Design review of a minibinder against ThiS

The target is the sulfur carrier protein ThiS from Betaproteobacteria.

Target sequence: MQILINQVATELSTLSNAITLPEILIQINPKPPFAIAKNGVFIPKKDYPQTAIIDQDQLEIISPVTGG

Starting binder sequence: DEEEEEFADYVDEFVMVLANNMGNIVANASKRKLRRILRMLKLILRHLEDHHDDDDEEFFIISTIRMMIRMIERALEKMQ

The two are predicted to dock like this:
């Protein structure tokens, strides 16, 4: 399964046609706090477990901390 | 445990961290990073306005986001 994360094509390991945001965050491990948008729509943290990501979805993941 | 389901929206933490660092971000972040932050703030703002139920806490967050959008837009204009 391939999706765009911050406009970079990203291959994800999955056993199904869909994966949830928490599963993606385990693989990406962005530095908290961060904000996520899916296909131009902001996703609040409370909705992450119910947010399914499918092939060709576009995610923006932004952390205000520069990380170093 | 008193906080297991009493959850502040991650938006509050993200917005406050961003606001606290806005001076450094505007001074030091690349144009590309500023554009990404700006885009995310606009998306958050749209979400809050679409799901707004006369909640005073959301009005405070909305006002803070609008202020930061203006600051970033001004910074980007100066970088041209």
């Amino acid at each position: 399964m391939q999706i765009l994360i911050n406009q970079v094509a990203t291959e994800l390991s999955t056993l199904s046609n869909a994966i949830t945001l928490p599963e993606i965050l385990i693989q990406i491990n962005p530095k908290p706090p961060f904000a996520i948008a899916k296909n131009g729509v902001f996703i609040p943290k409370k909705d992450y477990p119910q947010t399914a990501i499918i092939d060709q979805d576009q995610l923006e993941i932004i952390s205000p901390v520069t990380g170093g | 445990d008193e906080e297991e389901e009493e959850f502040a929206d991650y938006v509050d933490e993200f917005v406050m961290v961003l606001a606290n660092n806005m001076g450094n971000i505007v001074a030091n972040a690349s144009k590309r990073k500023l554009r990404r932050i700006l885009r995310m703030l606009k998306l958050i703002l749209r979400h809050l306005e679409d799901h707004h139920d006369d909640d005073d806490e959301e009005f405070f967050i909305i006002s803070t986001i609008r202020m930061m959008i203006r600051m970033i837009e001004r910074a980007l204009e100066k970088m041209q």

Every structure and binding outcome here is a computed prediction, not a measurement.

1. With H47Y, the predicted interaction with the target is essentially unaffected. His47, on the binder's second helix, lies against the target's Phe42 and Pro44, and tyrosine does the same. Either ring appears to cover this patch adequately. The starting design remains the running best.

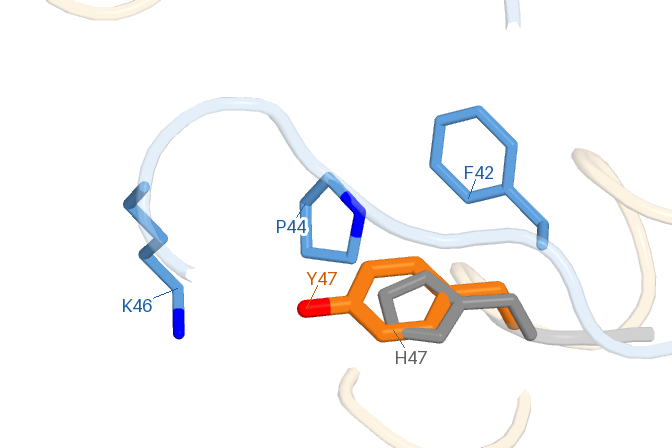
H47Y beside the target's Phe42, Pro44 and Lys46, with the old side chain gray, the new one orange and target residues blue. Dashes in these pictures mark polar contacts in a single prediction; the text follows the consensus of the predictions, so the two can differ.

2. The D9K, Y10F variant is modelled as a stronger binder. Both edits lie on the first helix, where position 9 makes no lasting target contact before or after. Tyr10 meets the target's Pro32, Pro33, Phe34 and Lys45, whereas Phe10 turns to Ala35 and Phe42. Losing the hydroxyl may suit that nonpolar surface, though the charge reversal at 9 could also contribute. Both edits are carried forward.

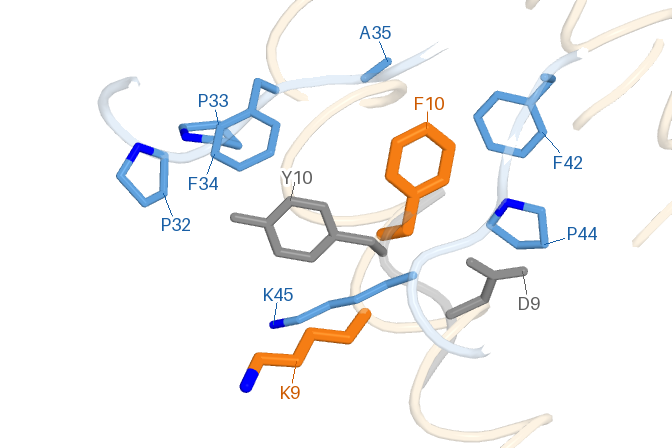
Y10F and D9K, with target residues including Pro32, Pro33, Phe34, Ala35, Phe42 and Lys45.

3. L43F against the running best: a large predicted advantage to the running best. Leu43, on the second helix, rests on the target's Gly40. Phenylalanine also reaches Ala37 and Ile62, but the pose shifts. The binder's Phe14 loses the target's Phe34 and Ala35, its Phe10 loses Phe42, and its Glu3 approaches the like-charged Asp47. The rigid ring seems to gain local contact at the expense of the first helix's fit.

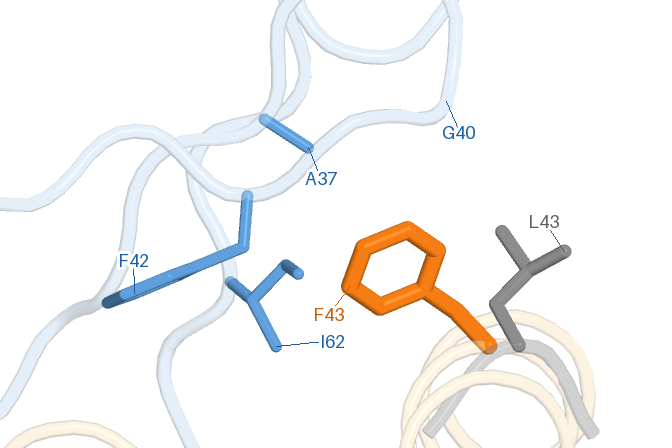
L43F near the target's Ala37, Gly40, Phe42 and Ile62, with the old binder laid onto the new pose.

4. With I25L, M40L and I44L, the predicted interaction suffers greatly. The binder's Leu25 and Leu44 keep their predecessors' contacts with the target's Thr66 and Phe42, respectively. Met40, on the second helix, spans the target's strand residues Ala35, Ile36, Ala37, Glu60 and Ile62, while leucine retains only Ala35 and Ile62. Its shorter reach is a plausible cause, although the edits are not separated.

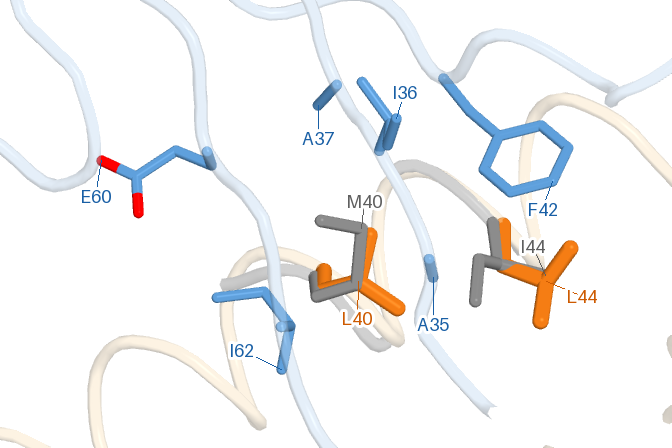
M40L and I44L, with the target's Ala35, Ile36, Ala37, Phe42, Glu60 and Ile62.

5. The E3L, R36Y, R39G variant is predicted to be a much weaker binder, and it cannot be placed reliably on the target. In the running best, the binder's Glu3 touches the target's Lys46, Arg36 hydrogen-bonds to the Asn6 backbone and leans on Ile62, and Arg39 forms a salt bridge with Glu60. The edits remove all of these charges, and glycine may also loosen the second helix. Their separate costs are unknown.

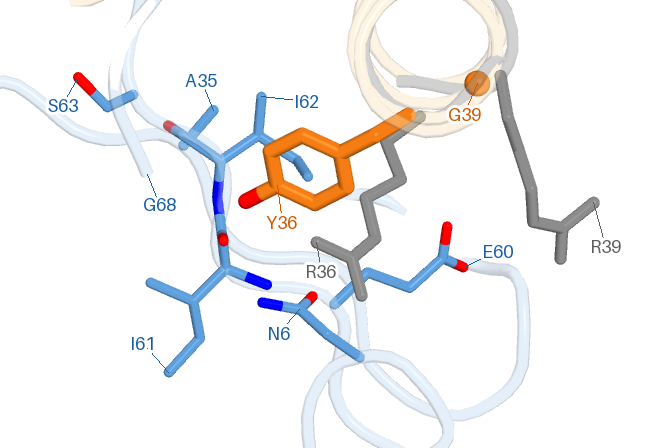
R36Y and R39G laid onto the earlier design's pose, near the target's Asn6, Glu60 and Ile62.

6. F10M with I25A against the running best: the predicted advantage goes to the running best. The binder's Met10 gives up phenylalanine's contacts with the target's Ala35 and Phe42 and meets only Lys45. Ala25, late in the first helix, hardly reaches the target's Thr66, which isoleucine touches. Either loss of nonpolar contact could be responsible.

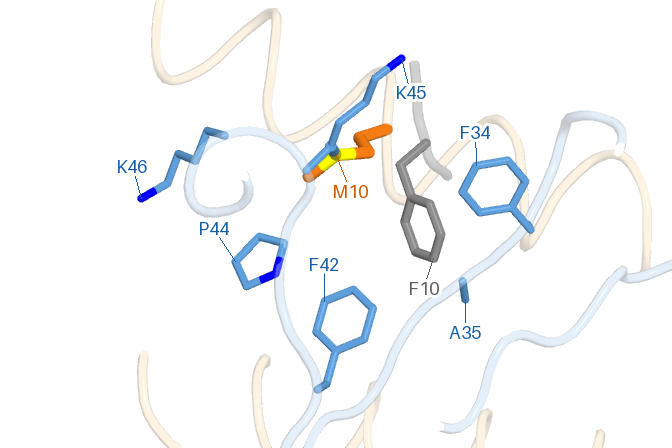
F10M, with target residues including Phe34, Ala35, Phe42 and Lys45.

7. With I25A alone, the predicted interaction is about unchanged. The binder again all but loses this contact with the target's Thr66, so it seems dispensable. That points to F10M as the costly edit in the previous variant, perhaps because a flexible chain cannot replace a broad ring. Ile25 stays.

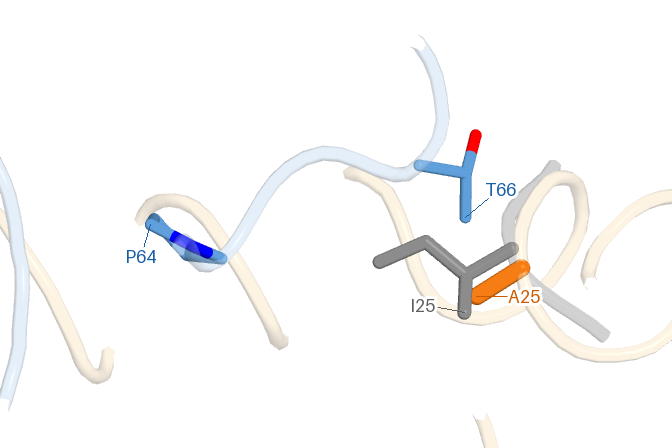
I25A beside the target's Pro64 and Thr66.

8. The F7S, N28H, I37L variant comes out as a stronger binder in the model. In the running best, Phe7 on the first helix has no consistent target contact. The small, polar Ser7 sits against the target's Lys45 and Lys46 and hydrogen-bonds to their backbone. On the second helix, Leu37 settles against the target's Ile62, which isoleucine only grazes, while position 28 stays out of contact. The binder's Phe10 also moves from Ala35 and Phe42 toward Pro32 and Pro33. Credit cannot be divided, and all three edits are carried forward.

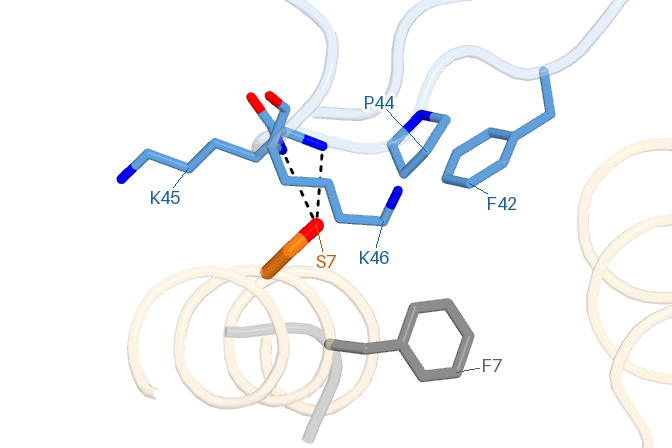
F7S, with the target's Phe42, Pro44, Lys45 and Lys46.

9. E13F, K33T and M40Y against the running best: the prediction heavily favors the running best. The variant has no dependable bound pose. Before the edits, the binder's Glu13 touches the target's Pro33, and its Lys33 lies along Ile62 and hydrogen-bonds to the backbone of Ser63 and Thr66 in the target's tail. Threonine is probably too short for that job, and tyrosine may crowd the strand surface that Met40 fits.

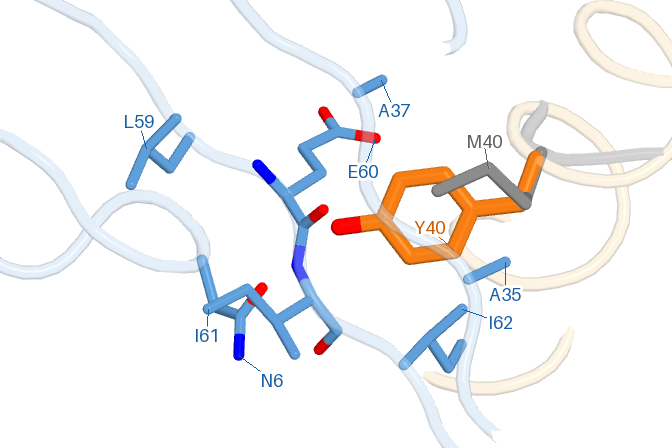
M40Y laid onto the earlier design's pose, near the target's Ala35, Ala37, Glu60 and Ile62.

10. With F14R and L37K, the modelled interaction suffers severely, and no trustworthy complex emerges. Phe14, on the binder's first helix, nestles among the target's Pro33, Phe34, Ala35, Ile62, Ser63 and Pro64, and Leu37 also meets Ile62. Both edits put charge into a largely nonpolar area, where shedding water would probably be costly.

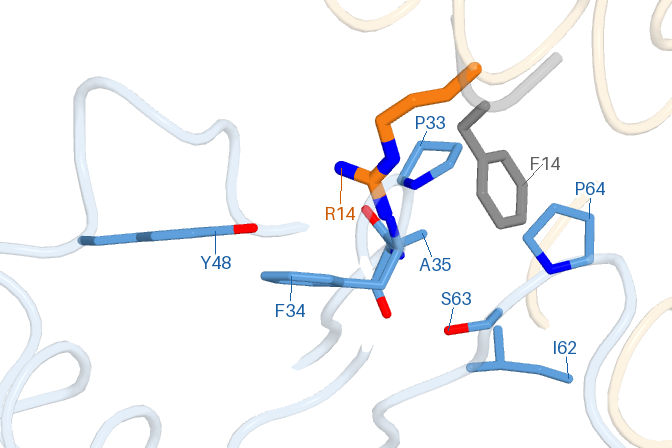
F14R laid onto the earlier design's pose, among target residues including Pro33, Phe34, Ala35, Ile62 and Pro64.

11. The E13D, H47Y variant is expected to bind more weakly. The binder's Tyr47 keeps the contacts with the target's Phe42 and Pro44, but the shorter Asp13 scarcely reaches Pro33. Since H47Y alone is neutral in the starting design, suspicion falls on E13D. Aspartate is also less favorable in a helix than glutamate.

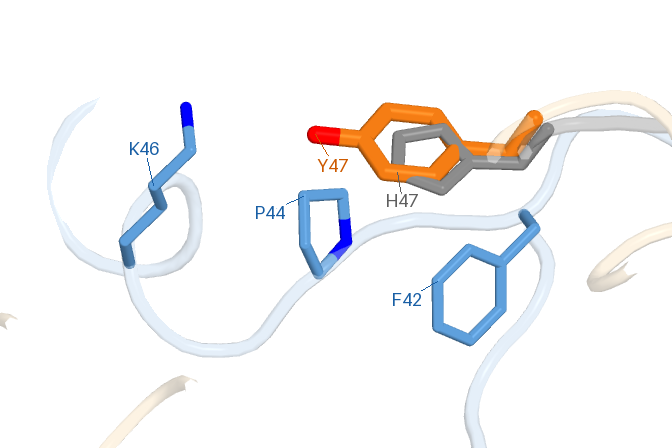
H47Y, with the target's Phe42, Pro44 and Lys46.

12. M40I with I44S against the running best: a wide predicted margin for the running best. The model finds no convincing placement for the variant. On the binder's second helix, branched isoleucine lacks Met40's reach across the target's strands, and serine removes the nonpolar bulk that Ile44 sets against the target's Phe42. Either or both could explain the result.

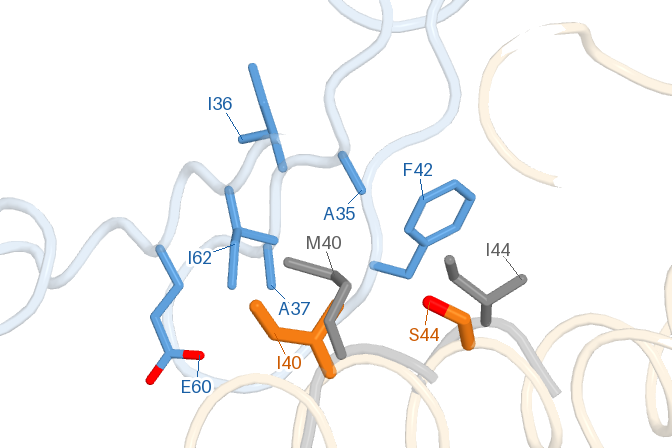
M40I and I44S laid onto the earlier design's pose, near the target's Ala35, Ala37, Phe42 and Ile62.

13. With F10V, the predicted interaction suffers. The binder's Phe10 now covers the target's Pro32, Pro33, Phe34 and Lys45, and valine keeps only Lys45. Nearby, the binder's Ser7 loses its hydrogen bond to the target's Lys46 backbone. Together with the methionine variant, this suggests that position 10 needs an aromatic ring and that hydrophobicity alone is not enough.

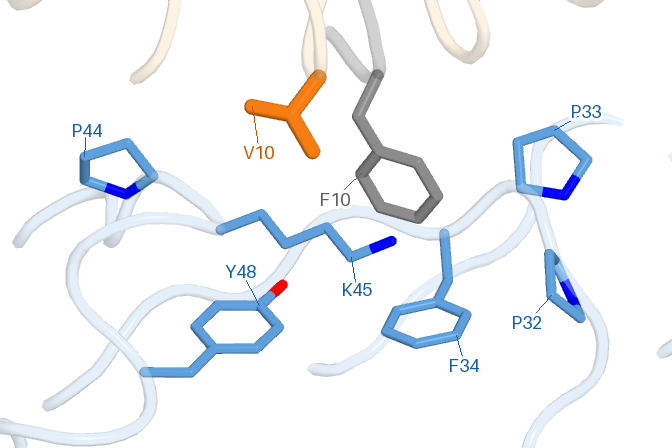
F10V, with target residues including Pro32, Pro33, Phe34 and Lys45.

14. The E3S, K33H, H47Y variant is modelled as a weaker binder. The binder's Glu3 has only a faint contact with the target's Lys46 to lose, and Tyr47 preserves histidine's contacts. His33 still meets the target's Ile62, but trades lysine's backbone hydrogen bonds at Ser63 and Thr66 for a bond at Pro64. A looser hold on the tail is a likely, though unisolated, explanation.

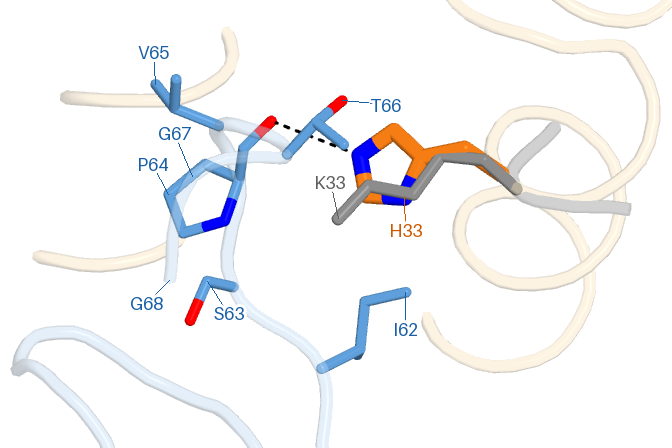
K33H along the target's Ile62 through Gly68.

15. N21E, S30L and M40F against the running best: the running best leads by far in the prediction. The variant's position on the target is unresolved. Beforehand, the binder's Asn21 touches the target's Val65, and Ser30, in the loop between the helices, makes no persistent contact. Phenylalanine may be too rigid for Met40's site, though a new charge beside Val65 could also hurt.

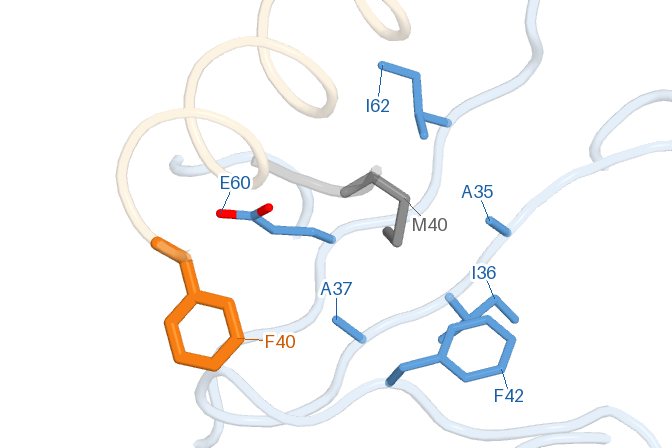
M40F laid onto the earlier design's pose, near the target's Ala35, Ile36, Ala37, Glu60 and Ile62.

16. With L43M, the computed interaction is little affected. The binder's Met43 keeps leucine's contact with the target's Gly40 and adds Ala37, to no clear benefit. A flexible chain apparently fits where the phenylalanine ring shifts the pose. Leu43 stays.

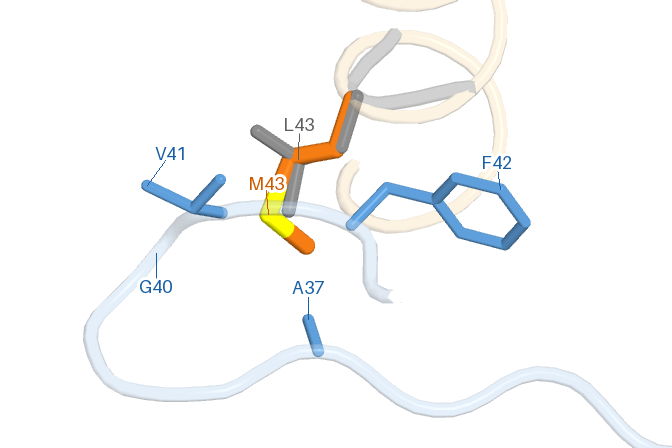
L43M beside the target's Ala37, Gly40, Val41 and Phe42.

17. The V17T variant is predicted to be a stronger binder. Val17, on the first helix, touches the target's Pro33 and Pro64, and the similarly shaped but polar threonine keeps only Pro64. Further along, the binder's Asn21 gains a hydrogen bond to the target's Pro64 backbone, Asn24 gains one to Thr66, and Ile25 meets Val65. The tail may be better seated, but the same asparagine bonds appear in the much poorer fourth variant, so they are not a full explanation. V17T is carried forward.

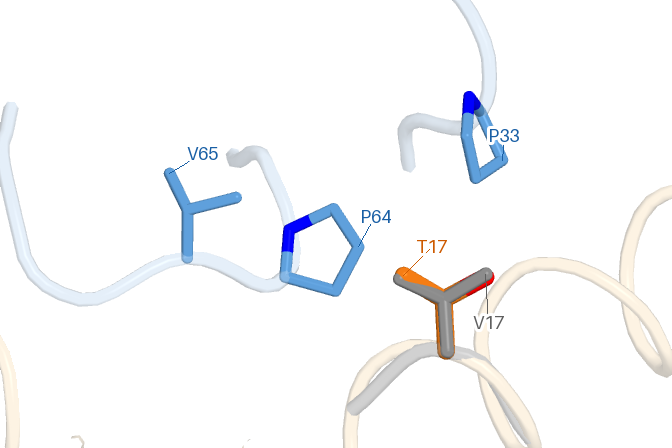
V17T, with the target's Pro33, Pro64 and Val65.

18. A29S against the running best: the predicted advantage lies with the running best. Ala29, in the binder's loop, rests against the target's Thr66, and serine does not hold that contact. The binder also loses hydrogen bonds from Asn21 to the Pro64 backbone and from Lys33 to the Gly67 backbone. A hydroxyl here seems to unsettle the target's tail.

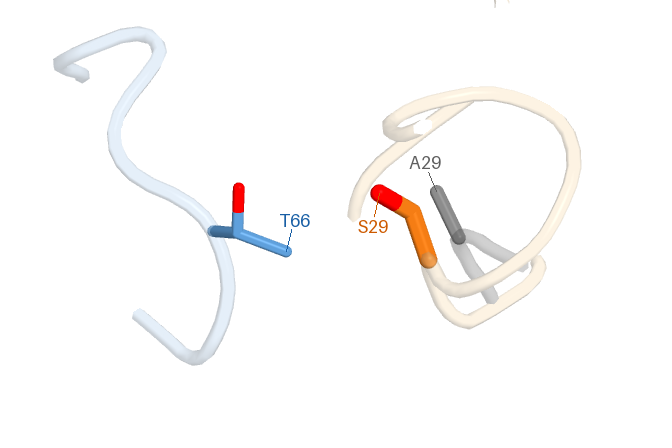
A29S next to the target's Thr66.

19. With E13D and K33H, the predicted interaction suffers. This time the binder's Asp13 still reaches the target's Pro33. Lys33 touches the target's Ile62 and Gly67 and hydrogen-bonds to the backbone of Ser63, Val65 and Gly67, whereas histidine merely touches Thr66. The bonds from the binder's Asn21 and Asn24 also disappear. The contacts implicate K33H more, but neither edit is tested alone.

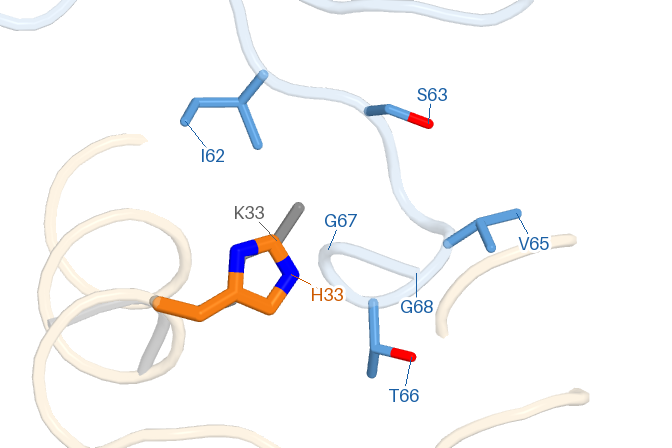
K33H, with the target's Ile62, Ser63, Val65, Thr66, Gly67 and Gly68.

The overall best design is the seventeenth variant, which carries F7S, D9K, Y10F, V17T, N28H and I37L. It is predicted to bind far better than the starting design, with a confidently modelled interface.

Final binder sequence: DEEEEESAKFVDEFVMTLANNMGNIVAHASKRKLRRLLRMLKLILRHLEDHHDDDDEEFFIISTIRMMIRMIERALEKMQ

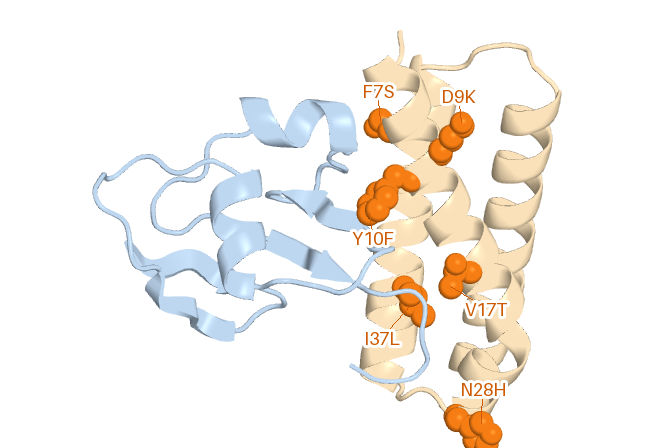
The whole final complex, with the target pale blue, the binder pale orange and side chains that differ from the start as orange spheres.

The predictions favor a nonpolar center on the binder. Phe10 and Phe14 cover the target's Pro32 to Ala35 stretch, Leu37 meets Ile62, and the long, unbranched Met40 spans the strands. Every variant replacing Met40 fares much worse, though always alongside other edits. The binder's Val11, Ile44 and His47 cover the target's Phe42. Position 43 accepts leucine or methionine, and position 47 histidine or tyrosine.

Around that center, the predictions favor polar side chains that reach the target's backbone or pair with its charges. These are Ser7 at the target's Lys45 and Lys46, Arg36 and Arg39 at Glu60, and Asn21, Asn24 and the long Lys33 along the tail. Threonine is preferred to valine at binder position 17, and alanine to serine at 29.

The predictions argue against a nonaromatic residue at binder position 10 and a bulky ring at 43. Less certainly, since the evidence comes from combined edits, they disfavor charge at 14 and 37, shorter side chains at 13 and 33, and removal of the arginines facing the target's Glu60.